The target is the ribose ABC transporter from Paracoccus, and the chain used here may be one domain of it.

Target sequence: MLKGINPRITPEMLYVMAQMGHGDDLAIVDANFPAYALARHLPHDRVLHFAGRLPGAVQTVLTLLPLDRFVPAAATTMQVVGDPEAVPAPVAEIIPIIEQAGSSLQSVERFDFYEMTRSCFAVLQTQEGRLYGNVILKKGVIPVG

Starting binder, an antibody Fv whose residues are numbered sequentially along each chain: VH: EVQLVESGGGLVQPGGSLRLSCAASGFDFNMYAMSWVRQAPGKGLEWVSVIIDEEYTSYADSVKGRFTISRHNSKNTLYLQMNSLRAEDTAVYYCARFSYRNGVWGQGTTVTVSS VL: DIVMTQSPSFLSASVGDRVTITCRASQGINDIYLAWYQQKPGKAPKLLIYAASNLQSGVPSRFSGSGSGTEFTLTISSLQPEDFATYYCQQRQYGNRITFGQGTKLEIK

Predicted starting complex, target first:
């Protein structure tokens, strides 16, 4: 454990988040997500693991990762197949967390989410068992000063 | 190197049936939604159907109840079963993959519905 | 269904001209799901612009896309002989119901 670092952040999470630049994306995904199949297309072939569900993972990541303020939404969720306006329970739980961090959310179709994941810096797989427990977060900047 | 190749078009009488196939290569087929789009002679593009996964399908109103989209992921093949064909179904039928950063089309297969 | 209406339906222009094609959606759409396609006679459509404003790889920089919400524009800054084609906008906002504009045929004057 380190002073000032949330103890749920693993050494691998810390390393990856520190390497990410402005505009790089981190996918935080549920337990059923095909993380390893998609990771072979990532620049770094990196799948990380979080011991916990999606809201806890998002809350933990956002203690260190700033969200991008140069886009309309720095968080992208996965639409329910056939019901794109539905809000799954895990998504409903992260909305206030994301809004408190200064961003709105958008959603995309399942396979568009997969394609976006192929361009992410890394994938953080959680123990979230509920369906559609997925979000992509875009890293912003920390202002100097 | 992503390729989509349609087959199965031809001449068929009104009320008849035809099955189109689309062979996909160069990508992880099971990770993409797949669509059929048609174009009647001299007309614009008309979306026909999409299959998002093996269970969720959606159809344009003009074909609902008559056409069935399906896929065989292990064979990298998309299908369109067309029943109760009508003269207005005459078109070039394209297999298409519409995704976040891409829109890939086959070269099309022609279906002619005529007495 | 979201109706996509293009204007003009037909356009006659000379090599070197700047042309603009407009696409209006019957309701607001997420820019991510707005695309522009080019189709030449006897050929399948080719993607030019994705996510309203992003140029597809291999497409010349004279093509550009703009707009948001309900109004989107394709611009060709200096027409070349190979640009005479039919152009379509496409939306796939919900992924399960896709629609195209009626097309804009661009011909040499």
């Amino acid at each position: 454990m380190l002073k000032g670092i949330n103890p749920r952040i693993t050494p691998e999470m810390l390393y990856v988040m520190a390497q990410m630049g402005h505009g790089d994306d981190l996918a935080i995904v549920d337990a059923n997500f095909p993380a390893y199949a998609l990771a072979r297309h990532l620049p770094h072939d990196r799948v990380l693991h979080f011991a916990g569900r999606l809201p806890g993972a998002v809350q933990t990541v956002l203690t260190l990762l700033p969200l991008d303020r140069f886009v309309p939404a720095a968080a992208t969720t996965m639409q329910v197949v056939g019901d794109p306006e539905a809000v799954p329970a895990p998504v409903a739980e992260i909305i206030p967390i994301i809004e408190q961090a200064g961003s709105s959310l958008q959603s995309v179709e399942r396979f568009d989410f997969y394609e976006m994941t192929r361009s992410c810096f890394a994938v953080l797989q959680t123990q979230e068992g509920r369906l559609y427990g997925n979000v992509i977060l875009k890293k912003g900047v920390i202002p100097v000063g | 190197e992503v390729q989509l190749v349609e087959s199965g078009g031809g001449l068929v009488q009104p009320g008849g049936s035809l099955r189109l196939s689309c062979a996909a290569s160069g990508f992880d087929f099971n990770m993409y939604a797949m669509s059929w789009v048609r174009q009647a002679p001299g007309k614009g593009l008309e979306w026909v159907s999409v299959i998002i996964d093996e269970e969720y399908t959606s159809y344009a109103d003009s074909v609902k109840g008559r056409f069935t989209i399906s896929r065989h992921n292990s064979k990298n093949t998309l299908y369109l079963q067309m029943n109760s064909l009508r003269a207005e179904d005459t078109a070039v039928y394209y297999c298409a993959r519409f995704s976040y950063r891409n829109g890939v089309w086959g070269q099309g297969t022609t279906v002619t519905v005529s007495s | 269904d979201i109706v996509m209406t293009q204007s003009p339906s037909f356009l006659s222009a000379s090599v070197g001209d700047r042309v603009t094609i407009t696409c209006r959606a019957s309701q607001g759409i997420n820019d991510i799901y707005l695309a522009w396609y080019q189709q030449k006679p006897g050929k399948a459509p080719k993607l030019l612009i994705y996510a309203a404003s992003n140029l597809q790889s291999g497409v010349p920089s004279r093509f550009s896309g703009s707009g948001s919400g309900t109004e989107f524009t394709l611009t060709i800054s200096s027409l070349q002989p190979e640009d005479f084609a039919t152009y379509y906008c496409q939306q796939r906002q919900y992924g399960n119901r896709i629609t195209f504009g009626q097309g804009t045929k661009l011909e040499i004057k």

All structures and all changes in binding reported here are computed, the latter from a structure prediction model's score for the interface; nothing has been measured in the laboratory.

The first variant carries three substitutions in VL: asparagine 30 to arginine in CDR-L1, and glutamine 93 to leucine and tyrosine 94 to asparagine in CDR-L3. Asn30 lies lightly against the target's Gln106 and Ser107, and Gln93 lightly against its Gln79. Tyr94 packs against the target's Pro84 and hydrogen-bonds to Glu85. After these three substitutions, the predicted affinity for the target is higher, and the variant becomes the best design so far. The Arg30 side chain now hydrogen-bonds to the backbone of the target's Ser107, Leu93 has no lasting contact, and Asn94 keeps Pro84 but gives up Glu85. The longer, polar arginine may help by reaching a strand that asparagine only grazes, though the three changes are not separated here.

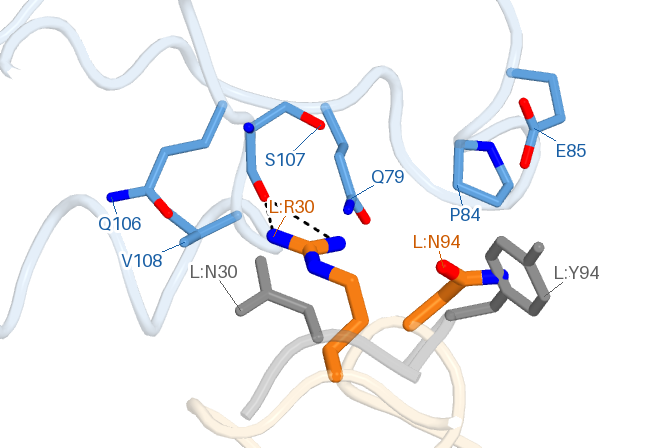
VL tyrosine 94 to asparagine and asparagine 30 to arginine, with the old side chains in gray, the new ones in orange and the target's residues, among them Pro84, Glu85 and Ser107, in blue. Only one of the repeated predictions is pictured each time, with dashes for its possible hydrogen bonds; a bond that most other predictions lack is treated as absent in the text.

The next variant combines VH aspartate 53 to valine in CDR-H2 with VL arginine 30 to lysine and VL asparagine 94 to glutamine. Asp53 forms a salt bridge with the target's Arg110 and packs against Phe111; Arg30 and Asn94 hold Ser107 and Pro84 as before. For binding to the target, this combination is predicted to be very harmful, and the best design so far is kept. The model places the variant with too little confidence for its contacts to be read. One plausible factor is that valine has no charge to offer Arg110, but the two VL changes may contribute as well.

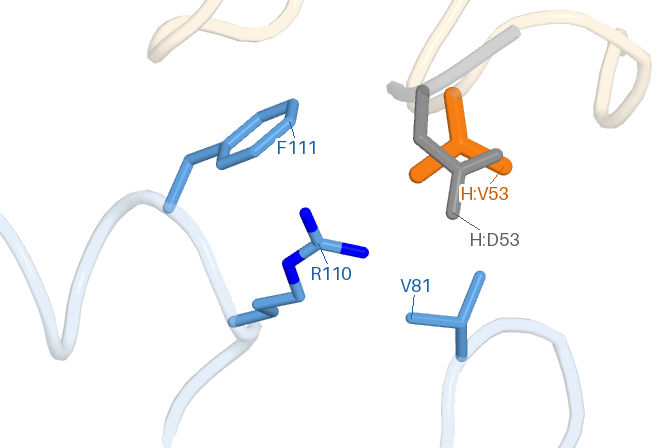
VH aspartate 53 to valine, beside the target's Val81, Arg110 and Phe111.

A single substitution follows in CDR-L3: VL glycine 95 to leucine. Gly95 sits close to the target's Glu109 and Asp112, making only light contact with both. The binder bearing leucine 95 is predicted to stick to the target far worse than the best design so far, which stays unchanged. No reliable placement emerges, so no new contacts can be described. Leucine brings a bulky, nonpolar side chain to a spot next to two acidic residues where there was none, and a lack of room or a poor chemical match could each account for the loss.

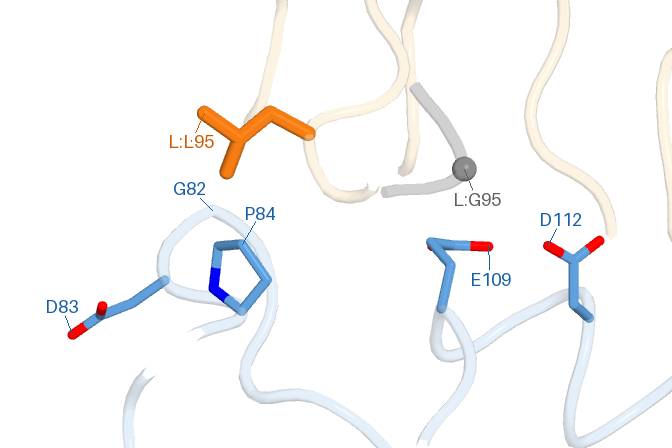
VL glycine 95 to leucine, laid onto the pose of the earlier design, near the target's Pro84, Glu109 and Asp112.

Three VH substitutions come together next: asparagine 30 to arginine and tyrosine 32 to phenylalanine in CDR-H1, and tyrosine 56 to leucine in CDR-H2. Asn30 only brushes the target's Phe111. Tyr32 hydrogen-bonds to Glu115 and Arg118 and packs on the latter, while Tyr56 packs on Val81 and Gly82. If these changes were made, predicted binding to the target would probably be severely compromised, so they are not carried forward. Arg30 in VH gains nothing, Phe32 still packs on Arg118 but loses both hydrogen bonds, and Leu56 keeps only a light contact with Val81. In VL, Arg30 gains a salt bridge to the target's Glu85 and a hydrogen bond to Ser107, and Ile32 packs on Val108, yet these do not make up the deficit. Phenylalanine's lack of a hydroxyl is a likely part of the cost, not a proven one.

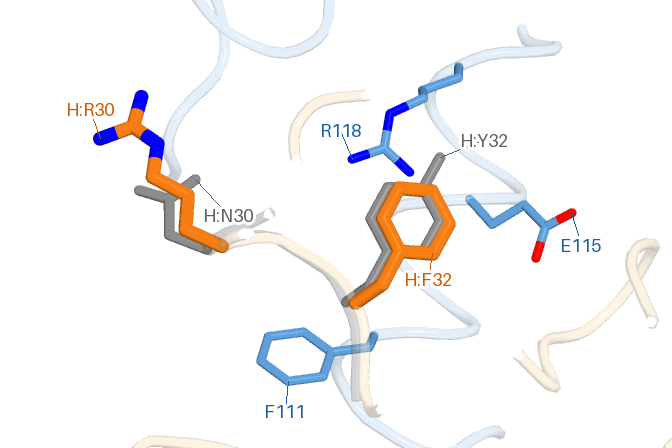
VH tyrosine 32 to phenylalanine and asparagine 30 to arginine, with the target's Phe111, Glu115 and Arg118.

VL asparagine 94 to glycine is then tried alone. Asn94 packs against the target's Pro84. After this substitution, the predicted affinity for the target is much lower, and asparagine is retained. Gly94 touches Pro84 and Gln79 only lightly, and nearby VL Tyr33 no longer packs on the target's Asp112. With no side chain, glycine probably leaves the proline poorly covered.

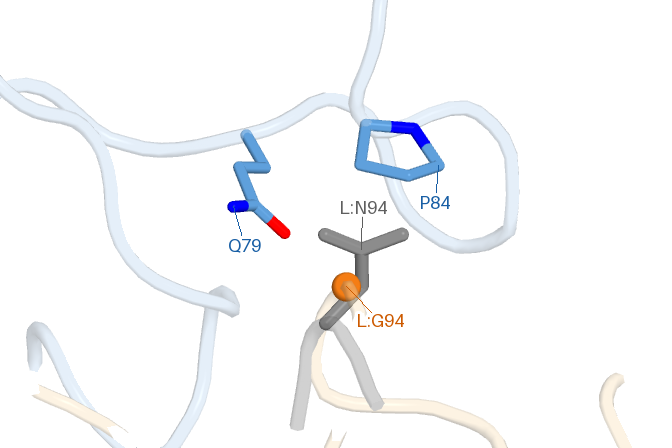
VL asparagine 94 to glycine, with the target's Gln79 and Pro84.

In CDR-H1, VH methionine 31 is replaced by phenylalanine. Met31 packs on the target's Pro34 and Tyr114. For binding to the target, methionine 31 to phenylalanine is predicted to be inconsequential, and the best design so far stays as it is. Phe31 keeps both contacts and adds Ala37 and Leu38. This pocket seems to accept either large nonpolar side chain, and the extra contacts bring no predicted gain.

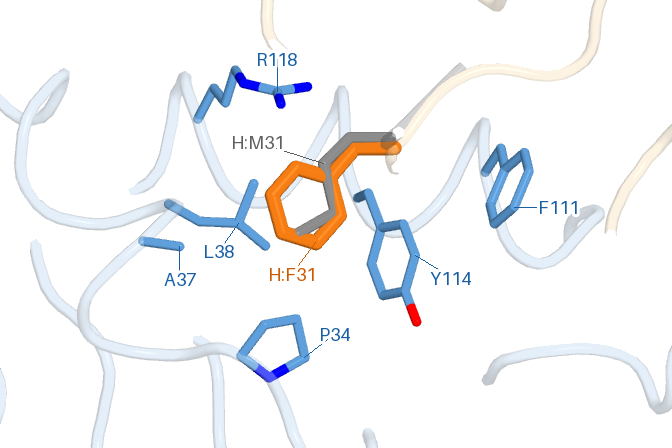
VH methionine 31 to phenylalanine, among the target's Pro34, Ala37, Leu38 and Tyr114.

Another triple variant joins VH alanine 33 to glycine, VH isoleucine 52 to glutamate and VL asparagine 94 to serine. Ala33 lies lightly against the target's Phe111, Ile52 packs on Val81, Glu109 and Phe111, and Asn94 covers Pro84. The binder bearing all three is predicted to stick to the target worse than the best design so far, which is kept. Gly33 and Ser94 hold their predecessors' contacts, and VL Arg30 gains a hydrogen bond to the target's Ser107. Glu52, however, loses Val81 and sits close to Glu109. Like charges repel, so this substitution is a reasonable suspect, though the trial does not isolate it.

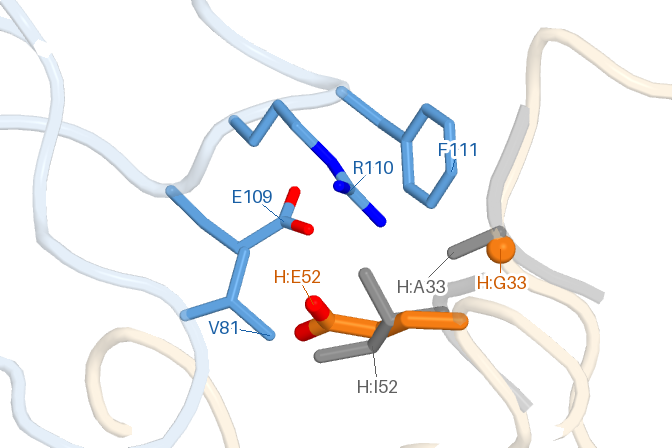
VH isoleucine 52 to glutamate and alanine 33 to glycine, near the target's Val81, Glu109 and Phe111.

The next variant changes three VH residues: tyrosine 32 to phenylalanine, tyrosine 56 to asparagine, and serine 99 to asparagine in CDR-H3. Tyr32 hydrogen-bonds to the target's Glu115 and Arg118, Tyr56 packs on Val81 and Gly82, and Ser99 lightly touches Asp112 and Glu115. If these substitutions were made, predicted binding to the target would probably be compromised, and none is adopted. Asn99 gains a hydrogen bond and packing on Glu115, VH Ala33 now packs on Phe111, and VH Arg101 packs on Glu115. Against that, Phe32 retains only its packing on Arg118, and Asn56 loses Gly82. The lost polar contacts of Tyr32 may outweigh the gains, but the changes are not resolved from one another.

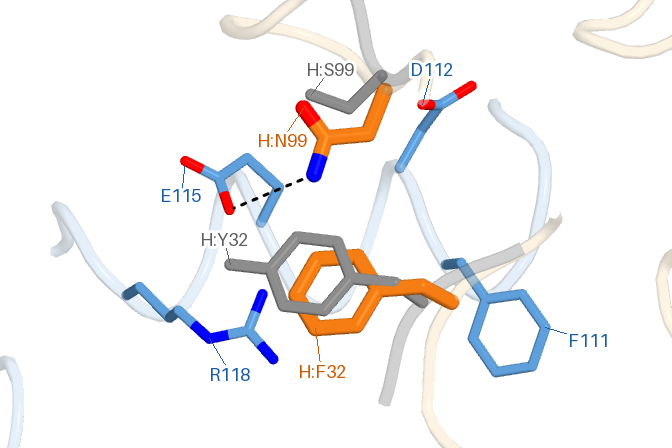
VH tyrosine 32 to phenylalanine and serine 99 to asparagine, with the target's Asp112, Glu115 and Arg118.

VH isoleucine 52 is next replaced by arginine, with no other change. Ile52 packs on the target's Val81, Glu109 and Phe111. After this substitution, the predicted affinity for the target is much lower, and isoleucine stays. The model finds no trustworthy placement, so the fate of these contacts is unknown. A long, charged side chain is probably a poor replacement for a compact nonpolar one beside Val81 and Phe111, even with the acidic Glu109 close by.

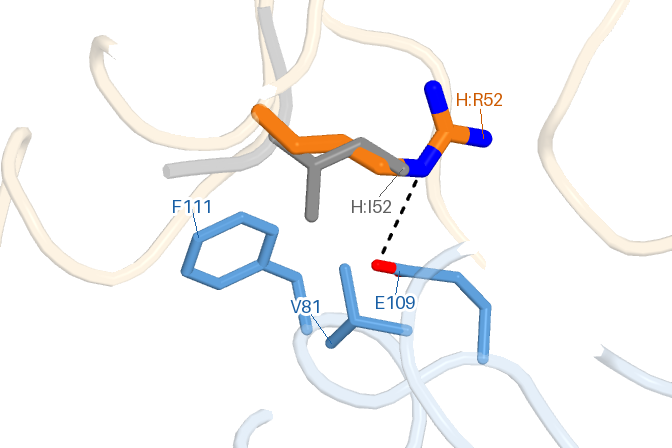
VH isoleucine 52 to arginine, beside the target's Val81, Glu109 and Phe111.

A further combination takes VH methionine 31 to leucine, VH serine 99 to lysine and VL arginine 92 to histidine. Met31 packs on the target's Pro34 and Tyr114, Ser99 lightly touches Asp112 and Glu115, and Arg92 forms a salt bridge with Asp112. For binding to the target, the combination is predicted to be very harmful, and the best design so far stands. The pose is too uncertain to show any new contacts. Histidine is usually less positively charged than arginine and may hold Asp112 less firmly, but the result cannot be assigned to one substitution.

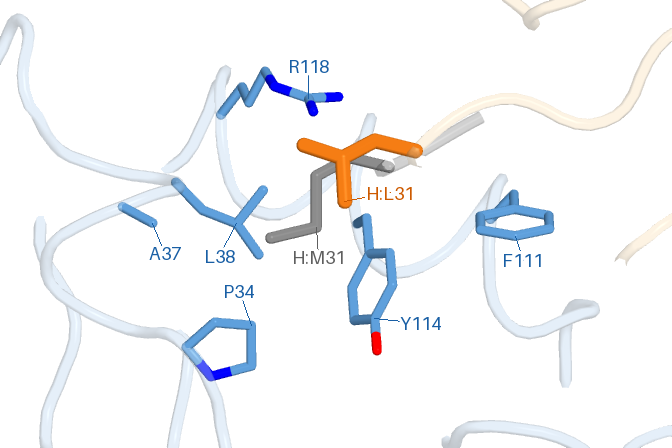
VH methionine 31 to leucine, with the target's Pro34, Leu38 and Tyr114.

VL arginine 30 to alanine tests the CDR-L1 position by itself. The Arg30 side chain hydrogen-bonds to the backbone of the target's Ser107. The binder bearing alanine 30 is predicted to stick to the target worse than the best design so far, so arginine remains. Ala30 makes no lasting contact, and VL Tyr33 no longer packs on the target's Asp112. A short nonpolar side chain cannot replace arginine's hydrogen bond, which probably explains at least part of the loss.

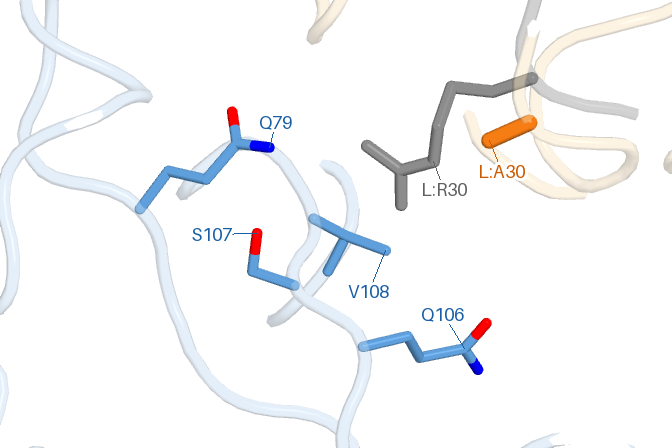
VL arginine 30 to alanine, near the target's Gln79, Gln106 and Ser107.

In CDR-H3, VH tyrosine 100 is changed to leucine. Tyr100 packs on the target's Asp112, Glu115 and Met116, and its backbone hydrogen-bonds to Asp112. If tyrosine 100 to leucine were made, predicted binding to the target would probably be improved, and this variant becomes the best design so far. Leu100 packs on Asp112 and Met116, and its backbone hydrogen bond now goes to Glu115. The smaller, wholly nonpolar side chain may suit Met116 better, although the contact list is no longer than before and does not fully explain the gain.

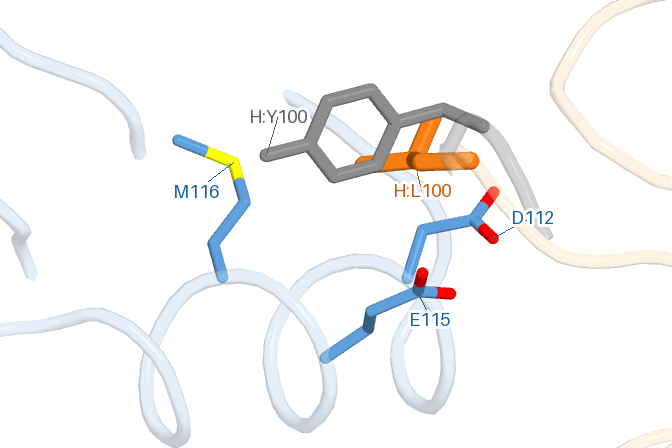
VH tyrosine 100 to leucine, with the target's Asp112, Glu115 and Met116.

The following variant returns VH leucine 100 to tyrosine and adds VH isoleucine 52 to lysine and VL asparagine 94 to lysine. Leu100 has the contacts just described, Ile52 packs on the target's Val81, Glu109 and Phe111, and Asn94 packs on Pro84. After these substitutions, the predicted affinity for the target is much lower, and the leucine 100 design is kept. No dependable pose is available. Lysine 52 places a charge in a largely nonpolar setting, a possible cause, but the three effects remain entangled.

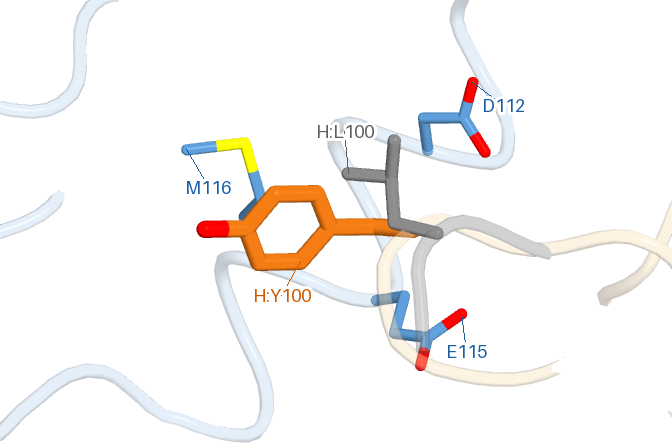
VH leucine 100 to tyrosine, with the target's Asp112, Glu115 and Met116.

VL asparagine 94 to glycine is tried again, now alongside VH Leu100. Asn94 still packs on the target's Pro84. For binding to the target, the substitution is predicted to be harmful, and asparagine is retained. Gly94 only grazes Gln79 and Glu109 and no longer reaches Pro84. The missing side chain again offers the simplest explanation.

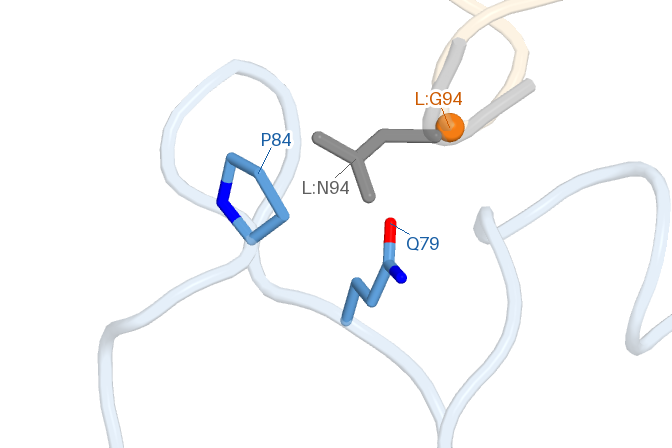
VL asparagine 94 to glycine in the leucine 100 design, with the target's Gln79 and Pro84.

Another variant unites VH leucine 100 to arginine, VL arginine 30 to glycine and VL tyrosine 33 to phenylalanine. Leu100 packs on the target's Asp112 and Met116. The Arg30 side chain hydrogen-bonds to Gln106 and to the backbone of Ser107, while that of Tyr33 hydrogen-bonds to Asp112 and to the backbone of Glu109. The binder bearing these changes is predicted to stick to the target far worse than the best design so far, and none is carried forward. Arg100 keeps Met116 and the backbone hydrogen bond to Glu115, but not the packing on Asp112. Gly30 has no lasting contact, and Phe33 packs only on Val108. VL Leu93 gains a backbone hydrogen bond to Gln79, while VH Met31 loses Pro34. The loss of several side-chain hydrogen bonds at once is a likely contributor.

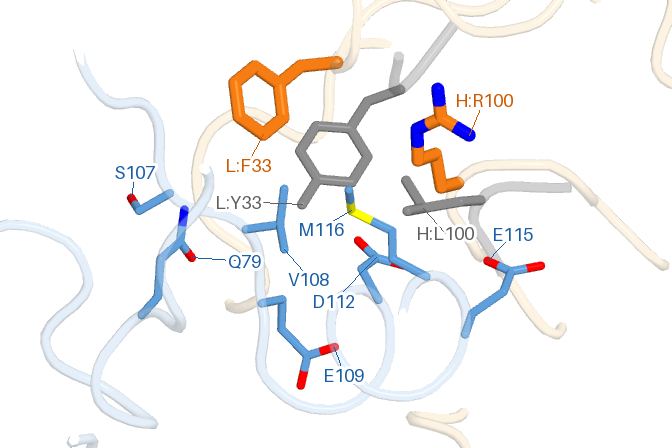
VH leucine 100 to arginine and VL tyrosine 33 to phenylalanine, with the target's Val108, Glu109, Asp112 and Met116.

The next combination is VH alanine 33 to tyrosine, VH serine 99 to threonine and VL asparagine 94 to histidine. Ala33 lightly touches the target's Phe111, Ser99 hydrogen-bonds to Glu115, and Asn94 packs on Pro84. If these were made, predicted binding to the target would probably be compromised, so the best design so far is unchanged. VH Tyr33 packs on Glu109 and Phe111, but VH Ile52 loses Glu109, Thr99 makes only light contact with Asp112 and Glu115, and His94 still covers Pro84. The lost hydrogen bond to Glu115 may matter, but no single change can be blamed.

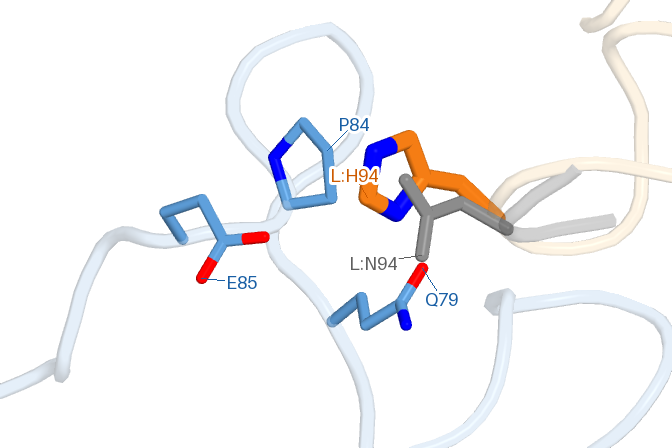
VL asparagine 94 to histidine, with the target's Gln79, Pro84 and Glu85.

VL asparagine 94 to tryptophan is examined on its own. Asn94 packs on the target's Pro84. After this substitution, the predicted affinity for the target is lower, and asparagine stays. Trp94 keeps Pro84 and adds packing on Glu85, so the contacts do not explain the loss; the large side chain may simply fit less comfortably.

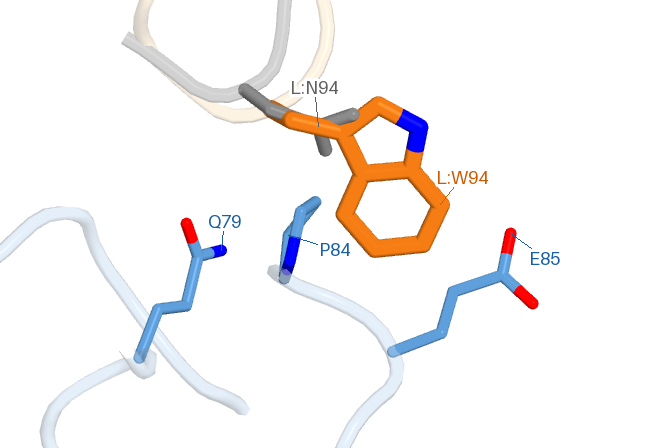
VL asparagine 94 to tryptophan, with the target's Gln79, Pro84 and Glu85.

The best design overall is therefore the one with VL Arg30, Leu93 and Asn94 and VH Leu100. Its predicted binding is far better than that of the starting design, with moderate confidence in the modelled interface.

Best design: VH: EVQLVESGGGLVQPGGSLRLSCAASGFDFNMYAMSWVRQAPGKGLEWVSVIIDEEYTSYADSVKGRFTISRHNSKNTLYLQMNSLRAEDTAVYYCARFSLRNGVWGQGTTVTVSS VL: DIVMTQSPSFLSASVGDRVTITCRASQGIRDIYLAWYQQKPGKAPKLLIYAASNLQSGVPSRFSGSGSGTEFTLTISSLQPEDFATYYCQQRLNGNRITFGQGTKLEIK

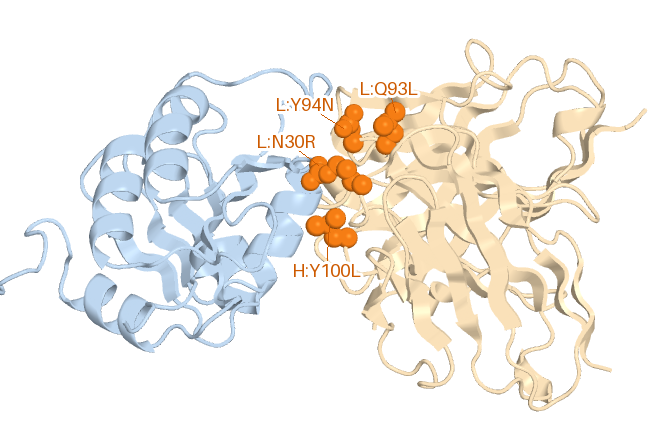
The whole complex of the best design, with the target in pale blue, the binder in pale orange and the side chains that differ from the start as orange spheres.

The predictions favor a binder that matches a mixed surface, with nonpolar patches set among charged residues. On the VH side, position 52 calls for a compact nonpolar side chain against the target's Val81 and Phe111: arginine alone is strongly disfavored, and glutamate and lysine appear only in losing combinations. Position 31 accepts methionine or phenylalanine equally well near Pro34 and Tyr114. At position 100, leucine is preferred to tyrosine beside Met116, while arginine is seen only in a losing combination.

On the VL side, position 30 favors arginine, which can hydrogen-bond to the strand at Ser107; alanine alone is worse. Position 94 favors a modest polar side chain over Pro84. Asparagine outperforms both glycine, which covers too little, and tryptophan, which gains contact without gaining predicted affinity. Position 95 is best left as glycine.

Other preferences are less certain. VH Asp53 pairs with the target's Arg110, VL Arg92 with Asp112, and the side chains of VH Tyr32 and VL Tyr33 supply hydrogen bonds. Changes to each occur only in losing combinations, so keeping them is prudent, not proven. VH Asp28, paired with Arg40, and VH Arg101, bound to Glu115 and Ser119, are never varied. What the predictions advise against is charge at VH position 52, bulk at VL position 95, and the assumption that more contacts mean tighter binding.